# A nanobody against an Aha1-like domain, mutation by mutation

The starting design was a 112-residue nanobody that rested all three CDRs on a patch of helices, loops and strands. Its target was an Activator of Hsp90 ATPase homologue 1/2-like C-terminal domain-containing protein from Actinomycetes. All structures and effects here were computed by comparing predicted interfaces, and none was measured.

Target sequence: MDTLDITRTIDINAPIQRVWDALTKAELIAQWFGDEAELEAIPGGTGFFGWNAHGKFRVVVESADAPHTLVYRWAHREADADPTPENSTVVRFELTEIEGGTRLDLCEKGFENLADPQTAQAENTGGWAAELDDLVAYLQVSM

Starting nanobody: EVQLVESGGGLVQAGGSLRLSCVASGITERLKEAAWYRQPPGNERDWVATITHFFTKYADSVKGRFTVSRDNAKNTLYLQMNSLEPEDTATYYCWDGRRKIWGQGTLVTVSS

A model of the two together, with the target as the first chain:
Amino acid sequence: MDTLDITRTIDINAPIQRVWDALTKAELIAQWFGDEAELEAIPGGTGFFGWNAHGKFRVVVESADAPHTLVYRWAHREADADPTPENSTVVRFELTEIEGGTRLDLCEKGFENLADPQTAQAENTGGWAAELDDLVAYLQVSM
Amino acid sequence: EVQLVESGGGLVQAGGSLRLSCVASGITERLKEAAWYRQPPGNERDWVATITHFFTKYADSVKGRFTVSRDNAKNTLYLQMNSLEPEDTATYYCWDGRRKIWGQGTLVTVSS
């Protein structure tokens, strides 16, 4: 099956609610993902992820089932623009309680609709690797 | 105390190349979000390029000629500048976007 989808699984030594809060509370998102965030973590909720050196990229939440599932469309290809299939992908987080912590499954879909699918996929693959490392480090320190 | 120190500037003829470096000191964490800016003589500081975990972006005036990169092990940001033009003459500054601190700059002069 030829797909540009990103999938990653990591295990985090933190309770599921702490991981959920770090994914959904704007002030906590900004500790590991970008510099500034706004997010209404409810279906149809809106927000953005911001980088001081690059701009703000809008987000629309597709579903939020606390503390397990968060799905949002993220317009990472075009700053300050409403999400469209051509400027965005859909990011899905699934959290599962495990012994000693939380399993986080990430899936990102929709790269095939972008103008530069292979480039965007490669950039986001590296980006999630780095940012999920930062998430883990944040959760271990902020206990 | 966190400091950014740029180096690699100098005099070069049009068509030439230079590689600028920016070393971050006084921190234990790597640069996550960084940019190059430049200030031509008598003008305002202009954005040149940005690098984050997710993307690399360039000002239109430098696309295809400049490449930003980083070496996380050395906590160093680079700007490779090829096909230099006299209009590229400026003091080049490194900027840490997360901490909002500037380096002191390195002068690049491109002669005809």

Numbering runs sequentially along each chain and follows no antibody scheme. In CDR1, binder Lys32 paired with target Glu131 and Asp134, while binder Glu33 lay against the target's Trp51 to Ala53 stretch. From CDR2, binder Phe54 reached between target Phe33, Trp74 and the helix bearing Gly127 and Trp128. CDR3 placed Trp95 and Gly97 by target Asn52, and its Arg98 by target Asp35. Each design was built on, and compared with, the best one so far, called the template.

## CDR1 beside the acidic helix

The first design carried K32N, and its predicted binding improved relative to the start. Binder Lys32 had formed salt bridges with target Glu131 and Asp134 and a hydrogen bond to the backbone of target Trp32. The shorter asparagine settled against target Gly34 and hydrogen-bonded to target Trp51 and Glu131.

Its neighbours adjusted too. Binder His53 gained a hydrogen bond to target Asp134 and binder Phe54 reached target Trp51, although binder Arg98 lost its salt bridge. A closer fit apparently outweighed the lost charge pairs, and this design became the template.

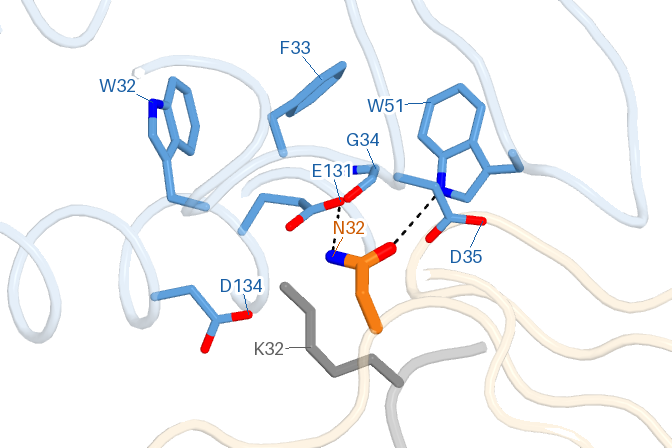
K32N, with the old side chain in gray, the new one in orange and target residues, including Gly34, Trp51, Glu131 and Asp134, in blue. Throughout, dashed lines are the polar contacts of just the one model drawn; only those that persist from model to model count as bonds in the text.

Binding was next examined for N32D+F54M, and the computed result was a large loss. Aspartate gave up the hydrogen bonds of binder Asn32 and put a negative charge near target Glu131 and Asp134. Methionine at binder position 54 still touched target Trp74, Asn124 and Gly127, but no longer Phe33, Trp51, Trp128 or Glu131. Repulsion and poorer packing were both plausible causes, and this design could not separate them.

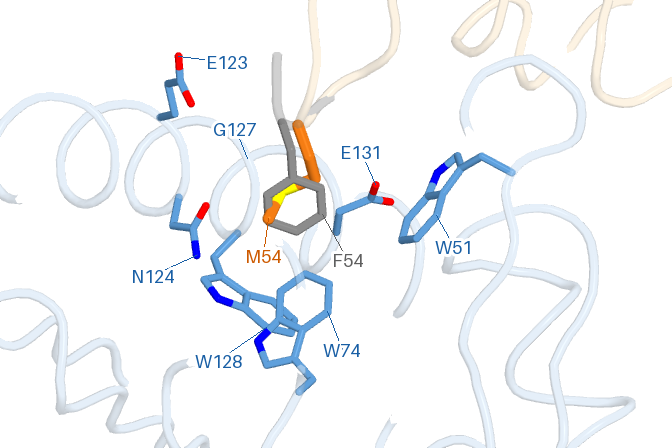
F54M among target Trp51, Trp74, Asn124, Gly127 and Trp128.

## CDR2 and the target's aromatic residues

F54R was predicted to make the nanobody a far looser binder than the template. The phenylalanine had been nested among target Phe33, Trp51, Trp74 and Trp128, whereas the arginine variant could not be placed reliably on the target. As this was a single mutation, the loss belonged to position 54. A charged guanidinium group is probably too costly to bury in such a hydrophobic pocket.

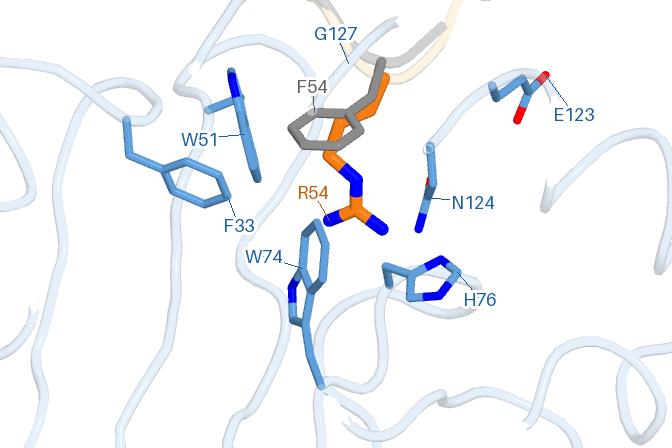
F54R laid onto the template's pose, with target Phe33, Trp51, Trp74, His76 and Asn124.

With F54Y+W95M, recognition of the target was expected to deteriorate sharply. No trustworthy complex emerged, so only the old contacts offered clues. Tyrosine added a hydroxyl to the binder's enclosed ring, and methionine removed the broad indole that CDR3 had laid over target Asn52 and Ala53. Either could have been responsible.

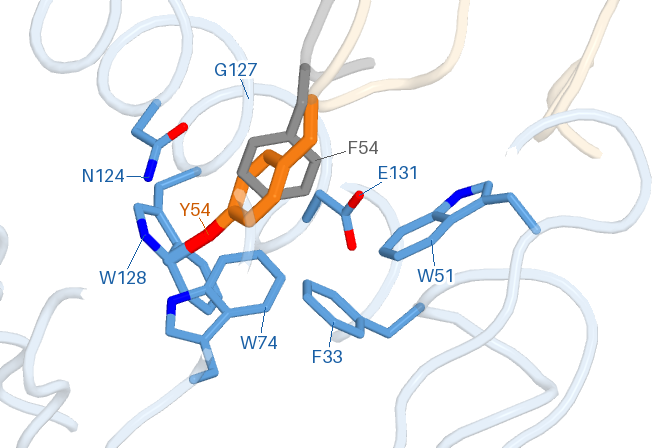
F54Y with target Phe33, Trp51, Trp74 and Trp128.

The modelled outcome of F54Y+R98K for engagement of the target was a heavy loss, again with the binding mode unresolved. Binder Arg98 had hydrogen-bonded to the backbone of target Ala30 and Gly34, an arrangement that lysine's single amine may struggle to reproduce. The tyrosine shared with the previous design suggested that the pocket disfavours a hydroxyl, but F54Y was never tried alone.

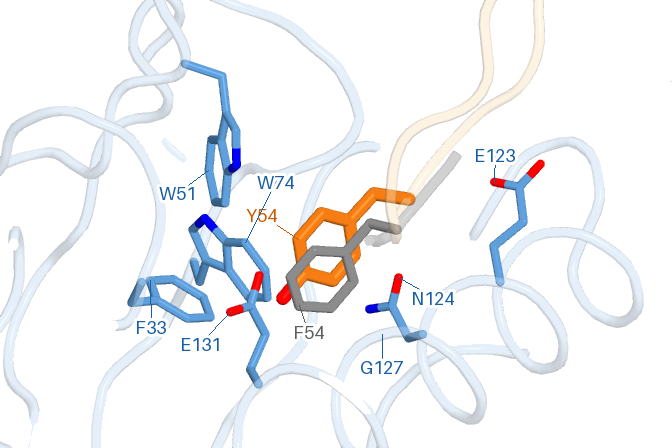
F54Y with target Phe33, Trp51, Trp74, Glu123 and Glu131.

Introduced into the template, T50S+F55I was a predicted improvement for binding. Both positions lie in CDR2. Serine, like the threonine before it, only grazed target Ala53 and His54. Isoleucine kept the contact that binder Phe55 had made with target His54 and added one with target Glu123, while binder Asn32 gained a hydrogen bond to the backbone of target Gly34. The branched side chain may fit better between loop and helix, though neither mutation was isolated. Both were carried forward.

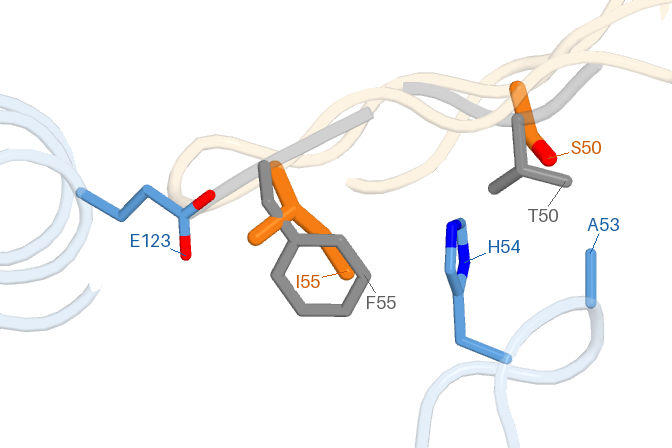
F55I and T50S beside target Ala53, His54 and Glu123.

## CDR3 and the loop around target Asn52

For W95N+K100W, the prediction was greatly weakened binding relative to the new template. Binder Trp95 had covered target Asn52 and Ala53, whereas binder Lys100 had only brushed Asn52. The variant had no dependable placement. A small amide would be a poor substitute for the indole's flat surface, but the added bulk at position 100 could also have disturbed CDR3.

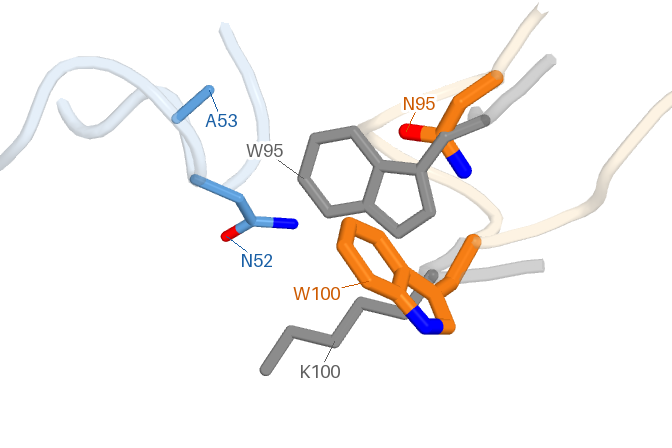
W95N and K100W near target Asn52 and Ala53.

When G97Q+K100L was examined, computed binding fell far below the template's, and the docking was uncertain. Binder Gly97 had made a backbone hydrogen bond to target Asn52. Glycine allows close approach and unusual backbone angles, so a side chain here might have reshaped the loop. Replacing the charge of binder Lys100 with leucine could have contributed as well.

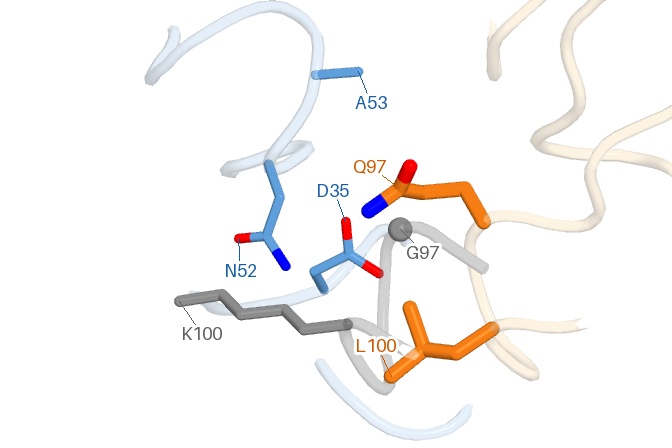
G97Q and K100L near target Asp35, Asn52 and Ala53.

## CDR1 and its neighbours across the site

A34L likely made the nanobody neither tighter nor looser, as modelled. Neither alanine nor leucine at this CDR1 position held a lasting contact with the target, which fitted the neutral result. Binder Asn32 lost its hydrogen bond to the backbone of target Gly34 at no evident cost. The template stayed as it was.

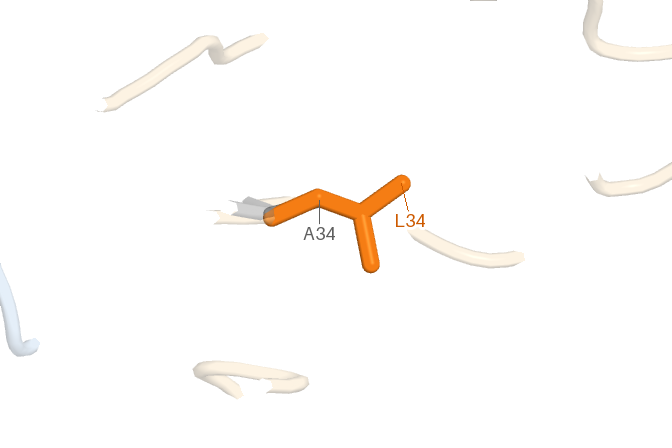
A34L, with no target residue close enough to be drawn.

With N32G+R98Y+K100S, recognition was predicted to deteriorate severely, and no convincing complex was found. Glycine removed the amide through which binder Asn32 had bonded to target Trp51 and Glu131. Tyrosine replaced the guanidinium with which binder Arg98 had reached the target backbone. Two polar attachments were thus altered together with the peripheral binder Lys100, and the blame could not be divided.

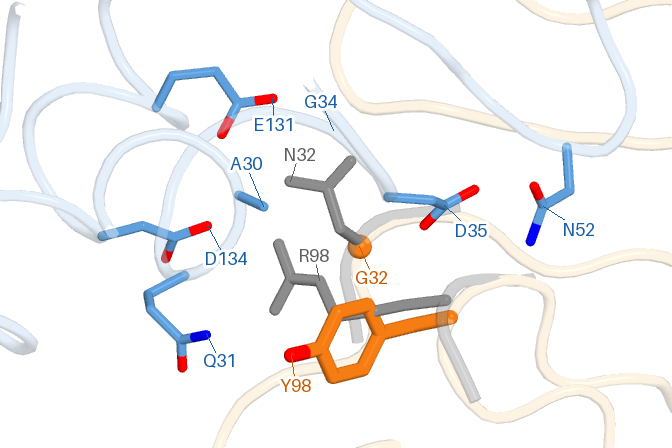
R98Y and N32G with target Ala30, Gly34, Asp35 and Glu131.

The computed outcome of R30N+E33M+K57Q was a large loss of engagement. In the template, binder Arg30 had formed a salt bridge with target Asp134, binder Glu33 had hydrogen-bonded along the backbone of target Asn52, Ala53 and His54, and binder Lys57 had leaned on that same histidine. The variant's own contacts could not be read with confidence. Methionine cannot replace a carboxylate's hydrogen bonds, but the missing charge at position 30 was an equally reasonable suspect.

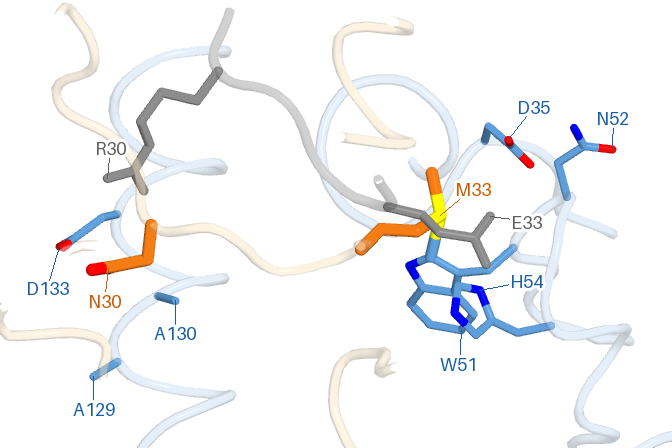
E33M and R30N with target Asp35, Trp51, His54, Ala130 and Asp133.

Introduced together, N32Y+S50E were a major setback for predicted binding and left the nanobody without a well-defined position. Binder Asn32 had fitted between target Gly34, Trp51 and Glu131, where a tyrosine ring may simply be too large. Glutamate brought length and charge to binder position 50, where serine had only skimmed target Ala53 and His54. Crowding at either site could explain the result.

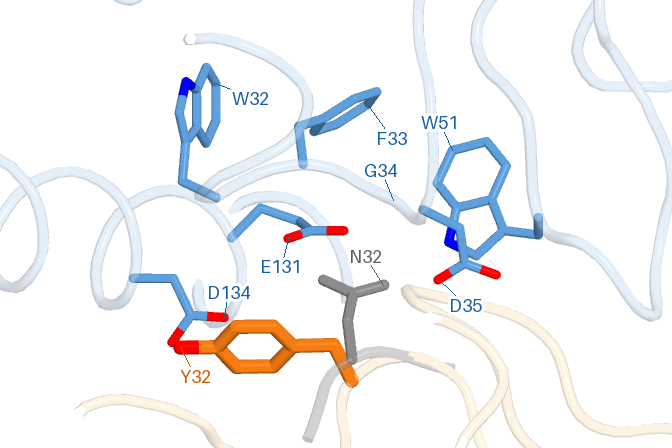
N32Y laid onto the template's pose, with target Gly34, Trp51, Glu131 and Asp134.

For E29S+E33S+A34L, predicted binding improved relative to the template. Binder Glu33, for all its hydrogen bonds, had sat close to the like charge of target Asp35. Serine instead bonded to that aspartate through both side chain and backbone, while keeping contact with target Trp51 and a hydrogen bond to the backbone of target Ala53. Binder Ser50 also came to rest on target His54.

Binder position 29 had no lasting target contact before or after, and binder Leu34 only just reached target Ala53. Since A34L alone had been neutral, turning a repulsion into hydrogen bonds at position 33 was the likeliest explanation, though E33S was not isolated. All three mutations entered the template.

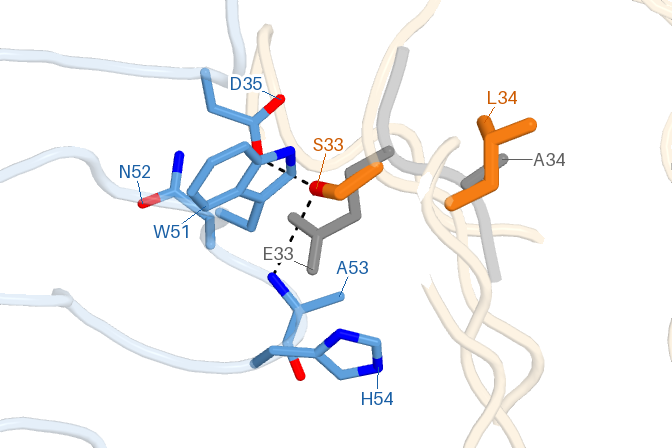
E33S and A34L with target Asp35, Trp51, Asn52, Ala53 and His54.

## The aromatic pocket and the polar rim

With F54I, recognition of the target was expected to deteriorate badly. The binder's phenylalanine had touched target Phe33, Trp51 and Trp74 as well as the helix from Asn124 to Glu131, and the isoleucine variant yielded no credible complex. Hydrophobicity alone therefore seemed insufficient. The pocket probably needs the reach and flat face of a phenyl ring, a reading consistent with the methionine, arginine and tyrosine designs too.

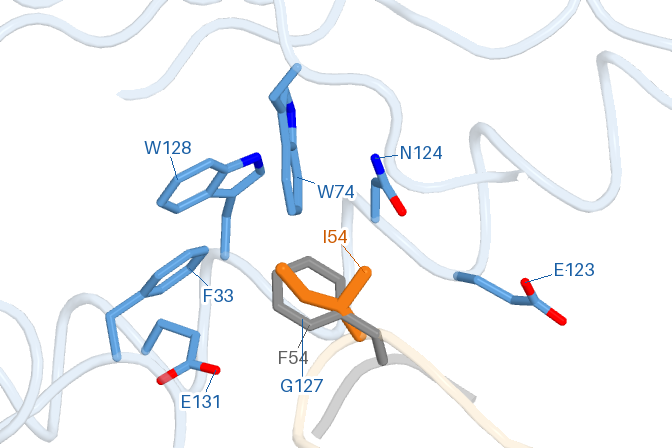
F54I among target Phe33, Trp74, Asn124, Gly127 and Trp128.

The predicted outcome of L34M+G97E was a steep loss. Binder Glu97 kept the backbone hydrogen bond to target Asn52 and even added packing there, while binder Met34 had no persistent contact. Elsewhere, binder Ser33 lost its backbone hydrogen bond to target Asp35 and its contact with target Trp51, and binder Ser50 lost a hydrogen bond to target His54. A side chain at position 97 may have nudged the other loops out of register, although the methionine could also have shifted CDR1.

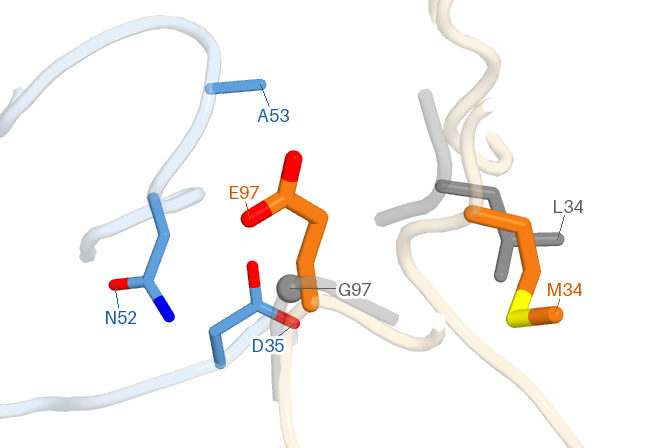
G97E and L34M near target Asp35, Asn52 and Ala53.

Introduced into the template, N32K+S33E+G97D was a severe setback for modelled binding, with no reliable arrangement of the two chains. The first two mutations restored the starting residues, giving up the binder's amide beside target Trp51 and its hydroxyl beside target Asp35. The third replaced binder Gly97 with another acid facing an already acidic surface. All three may have contributed.

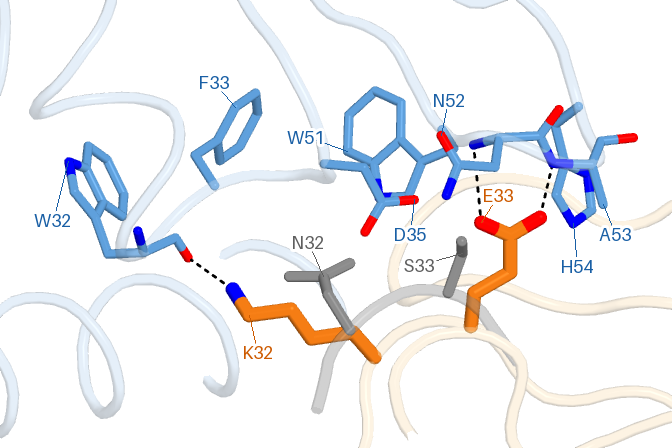
S33E and N32K with target Trp32, Asp35, Trp51 and His54.

For R30F+G97N, computed binding was much weaker than the template's. Phenylalanine traded the salt bridge of binder Arg30 for packing against target Asp134, Ala137 and Tyr138. Asparagine touched target Asp35 and Asn52 but lacked the glycine's backbone hydrogen bond. Meanwhile binder Trp95 lost contact with target Asn52 and Ala53, and binder Ser33 lost its backbone bond to target Asp35. The new packing apparently did not repay these losses.

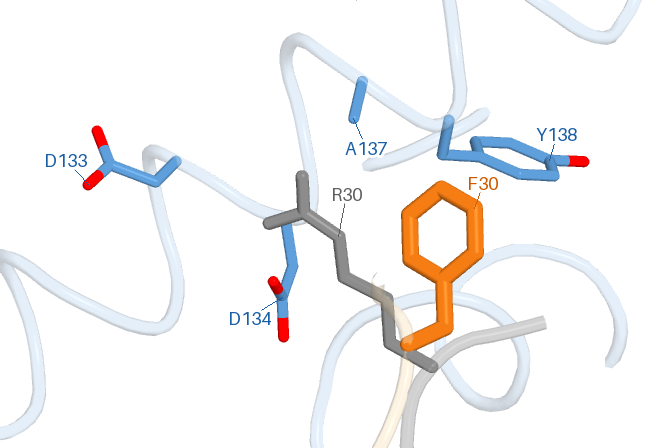
R30F beside target Asp133, Asp134, Ala137 and Tyr138.

## The interface as a whole

The best design overall was E29S+K32N+E33S+A34L+T50S+F55I. It was predicted to bind far better than the start, and its interface was modelled with confidence.

Final sequence: EVQLVESGGGLVQAGGSLRLSCVASGITSRLNSLAWYRQPPGNERDWVASITHFITKYADSVKGRFTVSRDNAKNTLYLQMNSLEPEDTATYYCWDGRRKIWGQGTLVTVSS

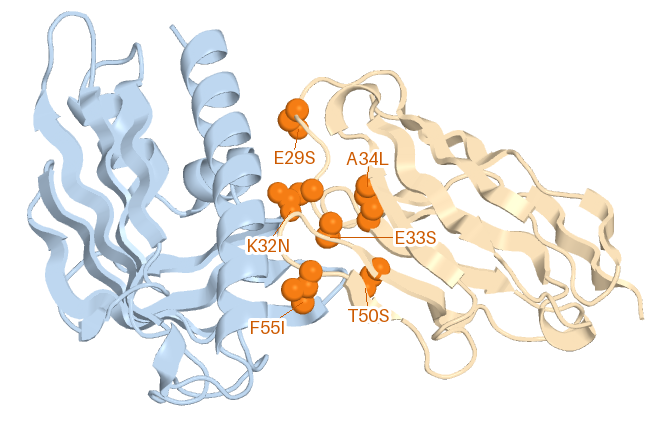
The whole final complex, with the target in pale blue, the binder in pale orange and side chains that differ from the start as orange spheres.

The predictions favoured a phenylalanine at binder position 54, filling the pocket lined by target Phe33, Trp51, Trp74 and Trp128. This was the clearest preference, since single mutations supported it. Around that ring they favoured compact, neutral hydrogen-bonding residues, with binder Asn32 facing target Trp51 and Glu131, and binder Ser33 facing target Asp35. Binder Ser50 and Ile55, tested as a pair, suited the surface around target His54, while binder Arg30 and His53 engaged target Asp134. In CDR3, the favoured designs kept the broad ring of Trp95, the bare backbone of Gly97 and the guanidinium of Arg98, although these were only ever changed alongside other positions.

The predictions argued against replacing binder Phe54, even with another hydrophobic residue. More tentatively, they disfavoured a side chain at binder position 97, a bulky residue or glycine at binder position 32, and any acid placed against target Asp35, Glu131 or Asp134.